# A nanobody against a Nudix hydrolase domain-containing protein from *Mesotoga*

Target sequence: MKVEFYERCQIEDKKLMYAVVVSNYRGSWLFVRHKARTTWEIPGGRREYDEPIIETAHRELFEETGALKYVLTEVCDYSVTGDSPDYGRVYFAEIAELGQLPSFEIAARTLSTNLPDQMTYPDIQSQIFEKVLAIRERGHLF

Starting nanobody, numbered sequentially rather than by an antibody scheme: QVQLVESGGGLVQAEGSLRLSCLVSGDVFFIFIMGWYRQAPGKQREFVARIFLNDDTDYADSVRGRFTISKDNSKKTLYLQMGSLQPEDTAVYYCRLKGRKIYWGQGTQVTVSS

Predicted complex (target, then binder):
Amino acid sequence: MKVEFYERCQIEDKKLMYAVVVSNYRGSWLFVRHKARTTWEIPGGRREYDEPIIETAHRELFEETGALKYVLTEVCDYSVTGDSPDYGRVYFAEIAELGQLPSFEIAARTLSTNLPDQMTYPDIQSQIFEKVLAIRERGHLF
Amino acid sequence: QVQLVESGGGLVQAEGSLRLSCLVSGDVFFIFIMGWYRQAPGKQREFVARIFLNDDTDYADSVRGRFTISKDNSKKTLYLQMGSLQPEDTAVYYCRLKGRKIYWGQGTQVTVSS
């Protein structure tokens, strides 16, 4: 499965189906585990009906991590090729205050220095994570 | 039960200012987004401004630079400071909260005379 990356804000909002929020808390990366799964993933989720993608990003960040104070930055857009391209927007969240994990779809959250070993979509999410790291190393996103 | 009560509307001359308030009563759990919408006669309800959990704000292009959204969590109140008002801003203004559910106020009339 091929992931393609685009400059931030290049894909029209109406085409974006997902928000992915690569999240950092006190120098560690935050990953979440869905109640129905045994694997880890980057916080994020699907756009809801009539929701601009920036609302999806804020909503999914809170629902999945419990973040209360944070800076949210647009990083890039991506697509995943298949029968029909799915588009998403990648955000970076620098979290200052992390509350209790809300009682929604997430069973656990974890802090890690790198990607966890068992990712839900390891090929796609590893590429997204590495893209954010590469952009961060080139300069002034964060 | 959650209830939203808008106030601060009224009649104002062009270039004037108004401050709308939205008092939230009841226990509203996990509010992610608070905002203002408006509906002019014969038009669909349109987005005006929103404020997110992290205090980021977003505005419609037609009001950017003239309106300021803010909140006071201790008073359970959302505000819209409206400056440089024009006749085109005439509408019923609604408070909206988005949490597990979407909540709407009953609206407050703003009329801007020329």

All structures and effects on binding described here come from computational prediction, not from experiment.

## CDR1 and CDR2 along the target helix

The first design changes nanobody Phe32 to Tyr and Asn54 to Met. Phe32 rests against target Phe62 and Glu63, while Asn54 lies against target Tyr70 and hydrogen-bonds to its backbone. The calculation strongly disfavors the pair and yields no reliable binding arrangement. Methionine cannot reproduce the amide's hydrogen bonding, and tyrosine adds a hydroxyl that may be hard to accommodate, so either could be responsible.

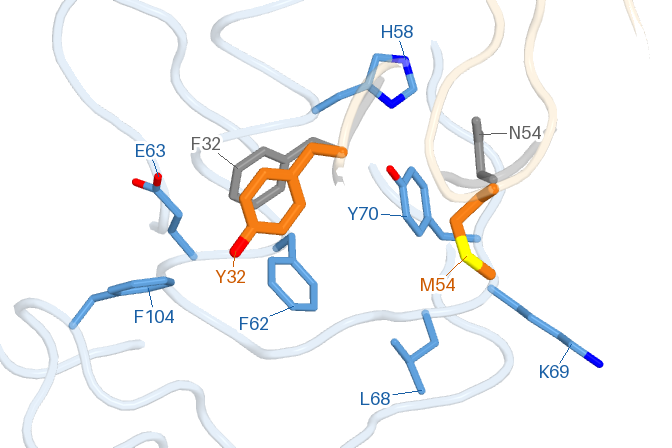
Phe32 to Tyr and Asn54 to Met, overlaid on the starting pose near target Phe62, Glu63 and Tyr70, with old side chains gray, new ones orange and target residues blue. Each close-up shows one of several predicted models, with close polar atoms joined by dashes; the description keeps to bonds found in a majority of the models.

Also built on the starting nanobody, the second design changes Phe52 to Asp and Leu53 to Phe. These CDR2 residues cover neighboring patches: Phe52 meets target Ile54, Glu55 and His58, and Leu53 meets target Phe62 and Leu68. Predicted affinity is far lower, and the complex cannot be modelled with confidence. Aspartate probably brings negative charge close to target Glu55, although the larger ring at position 53 may also interfere.

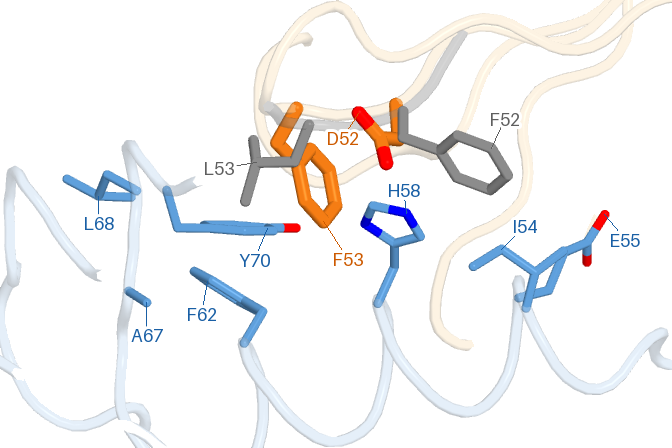
Phe52 to Asp and Leu53 to Phe, overlaid on the starting pose beside target Ile54, Glu55, His58, Phe62 and Leu68.

The third design changes Ile33 to Asn and Leu53 to Glu, replacing side chains that touch target Glu55 and the target Phe62–Leu68 patch, respectively. This is expected to hurt badly. No dependable pose emerges, plausibly because both positions lose nonpolar surface and a charge now faces a hydrophobic patch.

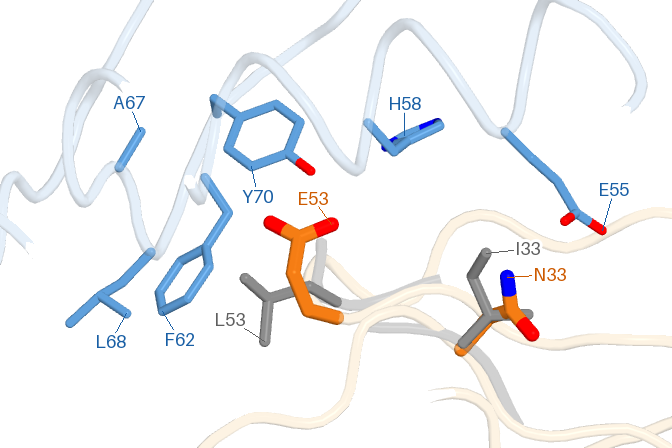
Ile33 to Asn and Leu53 to Glu, overlaid on the starting pose near target Glu55, Phe62 and Leu68.

In the fourth design, two CDR1 residues change: Phe32 to Trp and Ile33 to Leu. The former contacts target Phe62 and Glu63, the latter target Glu55. The combination is predicted to be helpful and becomes the current lead. Trp32 gives up Glu63 but stretches along the target helix over Glu55, His58, Arg59 and Phe62, while Leu33 keeps its predecessor's contact. The broader indole ring is a likely source of the gain, though the two changes are not separated.

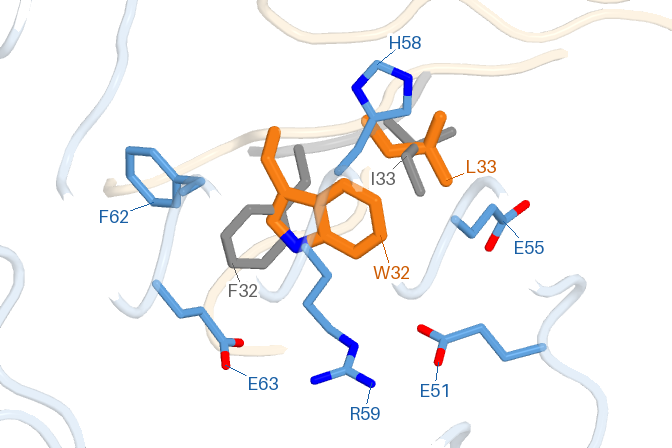
Phe32 to Trp and Ile33 to Leu beside target Glu55, His58, Arg59, Phe62 and Glu63.

## The surface around target Phe62

The fifth design changes Phe30 to Thr and Leu53 to Ile. In the current lead, Phe30 lies against target Phe62 and Pro102, and Leu53 against target Phe62 and Leu68. The calculation favors this design, and both changes are carried forward. Thr30 only grazes Phe62, whereas Ile53 retains both earlier partners and adds target Tyr70. Nanobody Lys98 also no longer sits close to the like charge of target Arg59. A better fit for the branched isoleucine and reduced repulsion may both contribute.

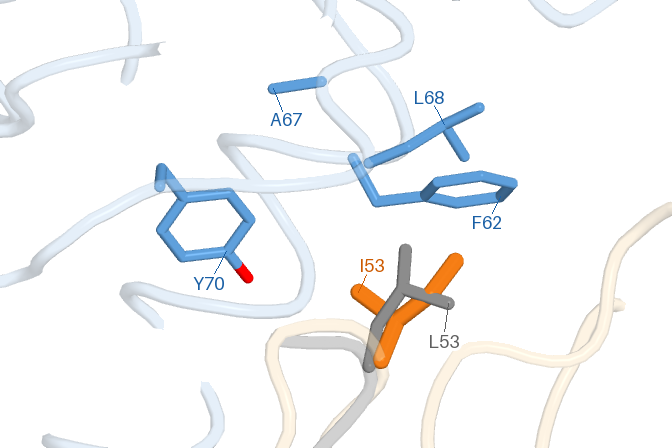
Leu53 to Ile beside target Phe62, Ala67, Leu68 and Tyr70.

The sixth design changes Phe29 to Ser and Ile102 to Thr. Nanobody Phe29 merely brushes target Phe62, and Ile102, in CDR3, has no consistent partner on the target. Predicted affinity is higher, making this the current lead. Ser29 remains just as marginal and Thr102 gains no lasting contact, so the contacts do not explain the improvement.

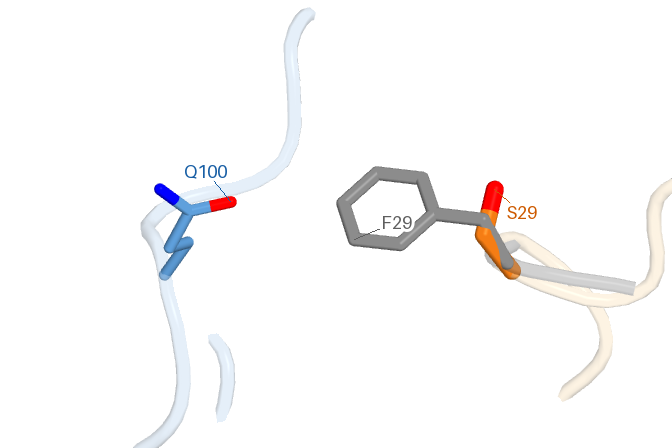
Phe29 to Ser, shown with target Gln100.

## The surface around target Glu55

The seventh design changes Leu33 to Ser and Phe52 to Tyr. Both original residues press against target Glu55, and Phe52 also meets target Ile54 and His58. The pair is predicted to be harmful and is not kept. Ser33 scarcely reaches Glu55, and Tyr52 keeps Glu55 and His58 but loses Ile54. Elsewhere, nanobody Trp32 loses target His58 and Ile53 loses target Tyr70. Nanobody Lys98 gains a salt bridge to Glu55, but this apparently cannot offset the looser packing.

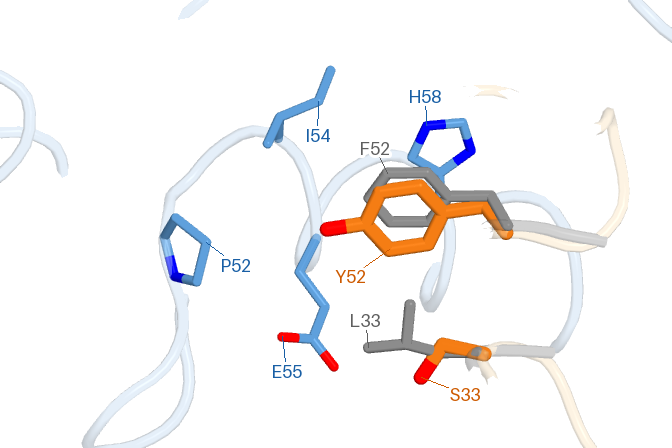
Leu33 to Ser and Phe52 to Tyr beside target Pro52, Ile54, Glu55 and His58.

The eighth design alters the same residues over target Ile54, Glu55 and His58, changing Leu33 to Tyr and Phe52 to Leu. It is heavily disfavored by the calculation, which finds no convincing complex. Tyrosine may be too large for position 33, and leucine may be a poor substitute for a flat ring against the helix.

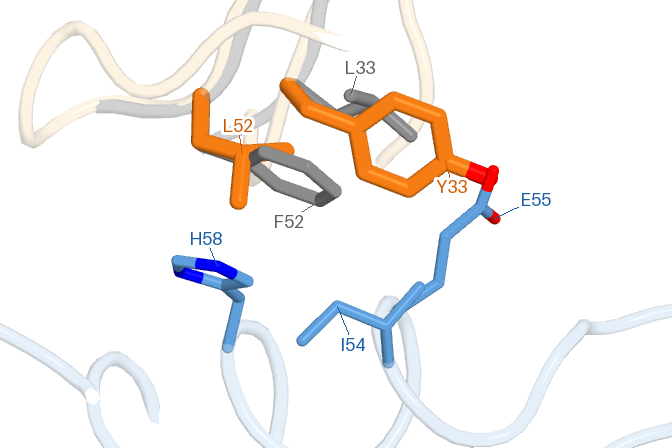
Leu33 to Tyr and Phe52 to Leu, overlaid on the current lead's pose beside target Ile54, Glu55 and His58.

Phe52 to Asp returns in the ninth design, this time with Arg96 to Pro. Phe52 covers target Ile54, Glu55 and His58, while Arg96, at the base of CDR3, makes only glancing contact with Glu55. Predicted affinity falls sharply, and the nanobody's placement becomes uncertain. Both designs containing Asp52 behave this way, which suggests a clash of charges with Glu55, but proline could also distort the nanobody's backbone.

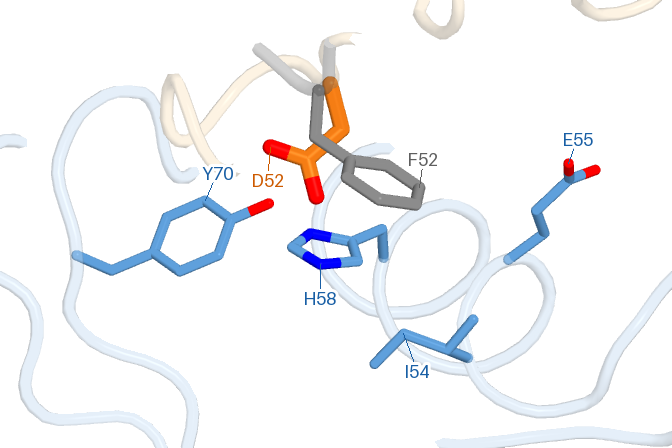
Phe52 to Asp, overlaid on the current lead's pose near target Ile54, Glu55, His58 and Tyr70.

The tenth design changes Leu33 to Asp and Arg100 to Tyr. Leu33 contacts target Glu55, while Arg100 hydrogen-bonds to the backbone of target Ser103 and leans on target Phe104. Together the changes are predicted to be very harmful, leaving no trustworthy pose. Asp33 would face another carboxylate, and tyrosine is unlikely to reproduce arginine's hold on the target loop; their shares of the loss are unknown.

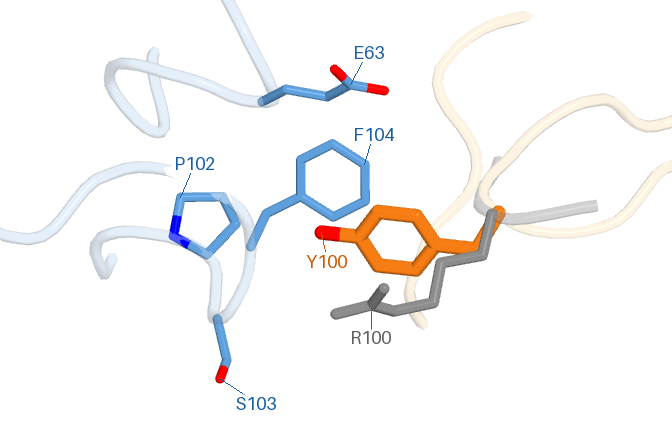
Arg100 to Tyr beside target Glu63, Pro102, Ser103 and Phe104.

## Nanobody positions 53 and 32

The eleventh design makes a single change, Ile53 to Thr, at the residue spanning target Phe62, Leu68 and Tyr70. It is expected to hurt and is set aside. Thr53 retains only Leu68. Threonine branches as isoleucine does but is shorter and more polar, so the patch appears to need nonpolar reach as well as a suitable shape.

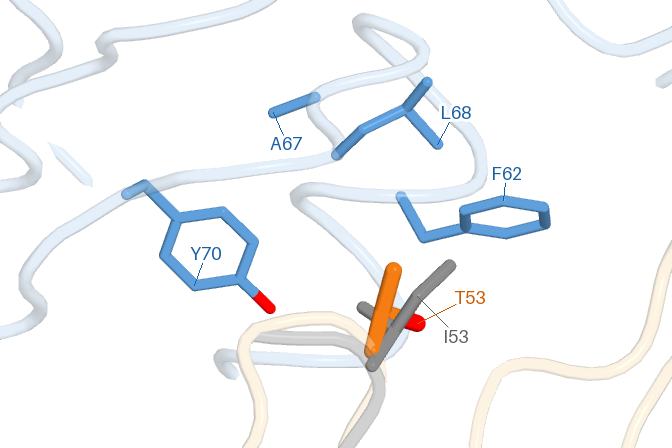
Ile53 to Thr beside target Phe62, Ala67, Leu68 and Tyr70.

The twelfth design changes only Trp32 to Glu, replacing the ring that covers target Glu55, His58, Arg59 and Phe62. Predicted affinity is much lower. Glu32 contacts target Phe62 and Glu63, bringing its charge close to the latter's, and nanobody Lys98 again approaches target Arg59. Lost aromatic packing and these two repulsions probably account for the drop.

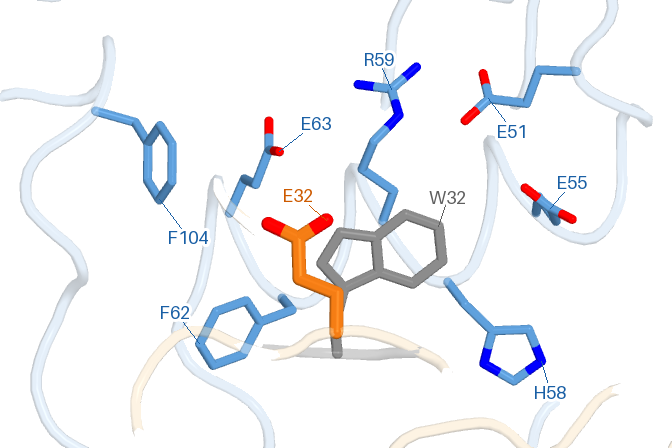
Trp32 to Glu beside target Glu55, His58, Arg59, Phe62 and Glu63.

## CDR3 and neighboring interface positions

The thirteenth design changes Lys98 to Tyr. In the current lead, this lysine forms a salt bridge with target Glu51. The calculation strongly disfavors the change and cannot place the nanobody reliably. Tyrosine removes the charge and introduces a bulky, rigid ring, which may not fit this part of the interface.

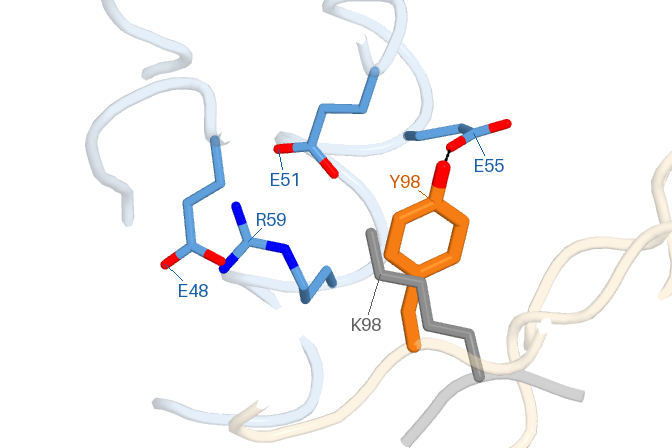
Lys98 to Tyr near target Glu48, Glu51, Glu55 and Arg59.

The fourteenth design changes Lys98 to Gly, again replacing the partner of target Glu51. This is expected to help, and it becomes the current lead. Gly98 has no persistent target contact, but nanobody Arg96 now forms a salt bridge with target Glu55, and Thr30 settles against target Phe104. Glycine's small size or backbone freedom may let its neighbors seat better. Since it also gives up the bridge to Glu51, the difficulty with tyrosine more likely reflects bulk than lost charge.

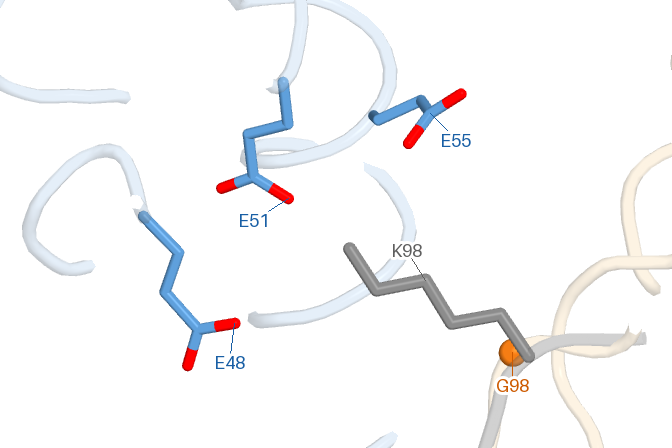
Lys98 to Gly near target Glu48, Glu51 and Glu55.

The fifteenth design changes nanobody Asp55 to Gly and Gly98 back to Lys. Neither original residue makes steady contact with the target. Predicted affinity is lower, so the current lead stands. Gly55 gains no partner, and Lys98 recovers its bridge to target Glu51, while the Arg96–Glu55 and Thr30–Phe104 contacts from nanobody to target disappear. This reversal points to lysine as the cause, although an effect of Gly55 cannot be excluded.

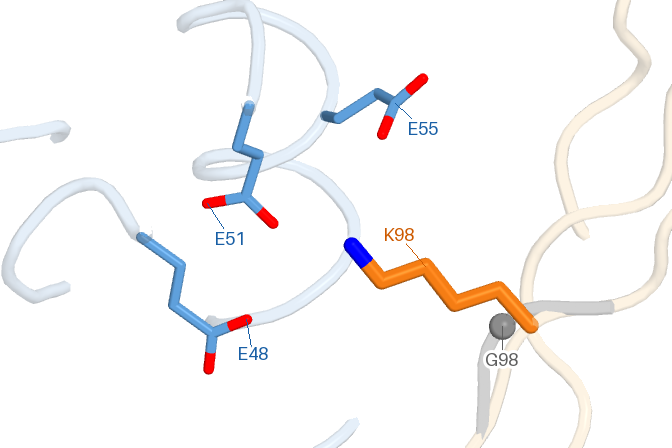
Gly98 to Lys near target Glu48, Glu51 and Glu55.

The sixteenth design combines Trp32 to Glu with Asp56 to Leu. Trp32 spans target Glu55, His58, Arg59 and Phe62, and nanobody Asp56 also touches His58. The pair is expected to hurt severely, and no credible pose is obtained. Glu32 was already strongly disfavored alone, so the result says little about Leu56.

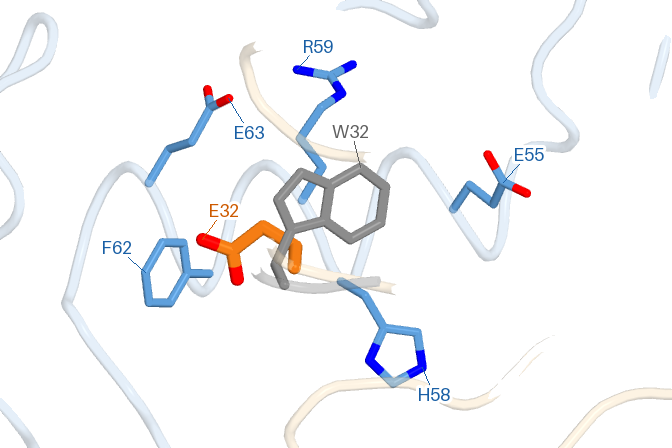
Trp32 to Glu, overlaid on the current lead's pose beside target Glu55, His58, Arg59, Phe62 and Glu63.

## The resulting complex

The fourteenth design is the best overall, with a confidently modelled interface and a predicted affinity far above that of the starting nanobody. It carries Phe29 to Ser, Phe30 to Thr, Phe32 to Trp, Ile33 to Leu, Leu53 to Ile, Lys98 to Gly and Ile102 to Thr.

Final sequence: QVQLVESGGGLVQAEGSLRLSCLVSGDVSTIWLMGWYRQAPGKQREFVARIFINDDTDYADSVRGRFTISKDNSKKTLYLQMGSLQPEDTAVYYCRLGGRKTYWGQGTQVTVSS

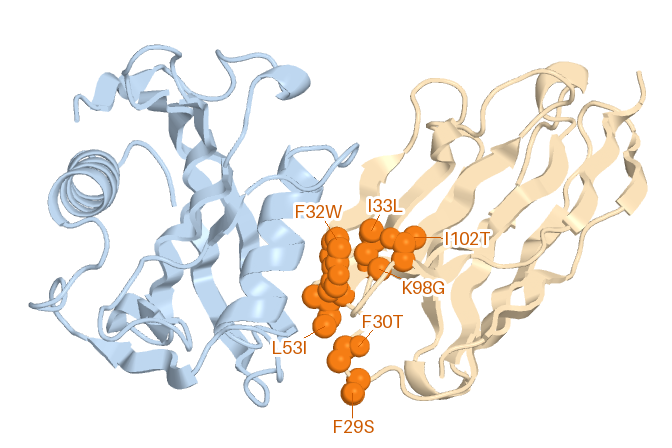
The whole final complex, with the target pale blue, the nanobody pale orange and side chains that differ from the start as orange spheres.

## What the target asks of a binder

The predictions favor broad packing across the target helix from Ile54 to Phe62, extending onto the strand at Leu68 and Tyr70. Single changes support a large aromatic residue, Trp, at nanobody position 32 and a branched hydrophobic one, Ile, at 53. Leu33 and Phe52 complete this surface, though their support comes only from paired changes.

Polar contacts accompany this core in the favored model. Nanobody Arg50 and Arg96 form salt bridges with target Glu55, Asn54 and Arg100 hydrogen-bond to the backbones of target Tyr70 and Ser103, and Asp56 rests against target His58. Thr30 and Arg100 meet target Phe104. At nanobody position 98, glycine is preferred even at the cost of a salt bridge.

The predictions argue against an acidic residue at nanobody position 32, a small polar one at 53 and a bulky one at 98. Less directly, they also discourage acidic side chains at 33 and 52, where the binder faces target Glu55.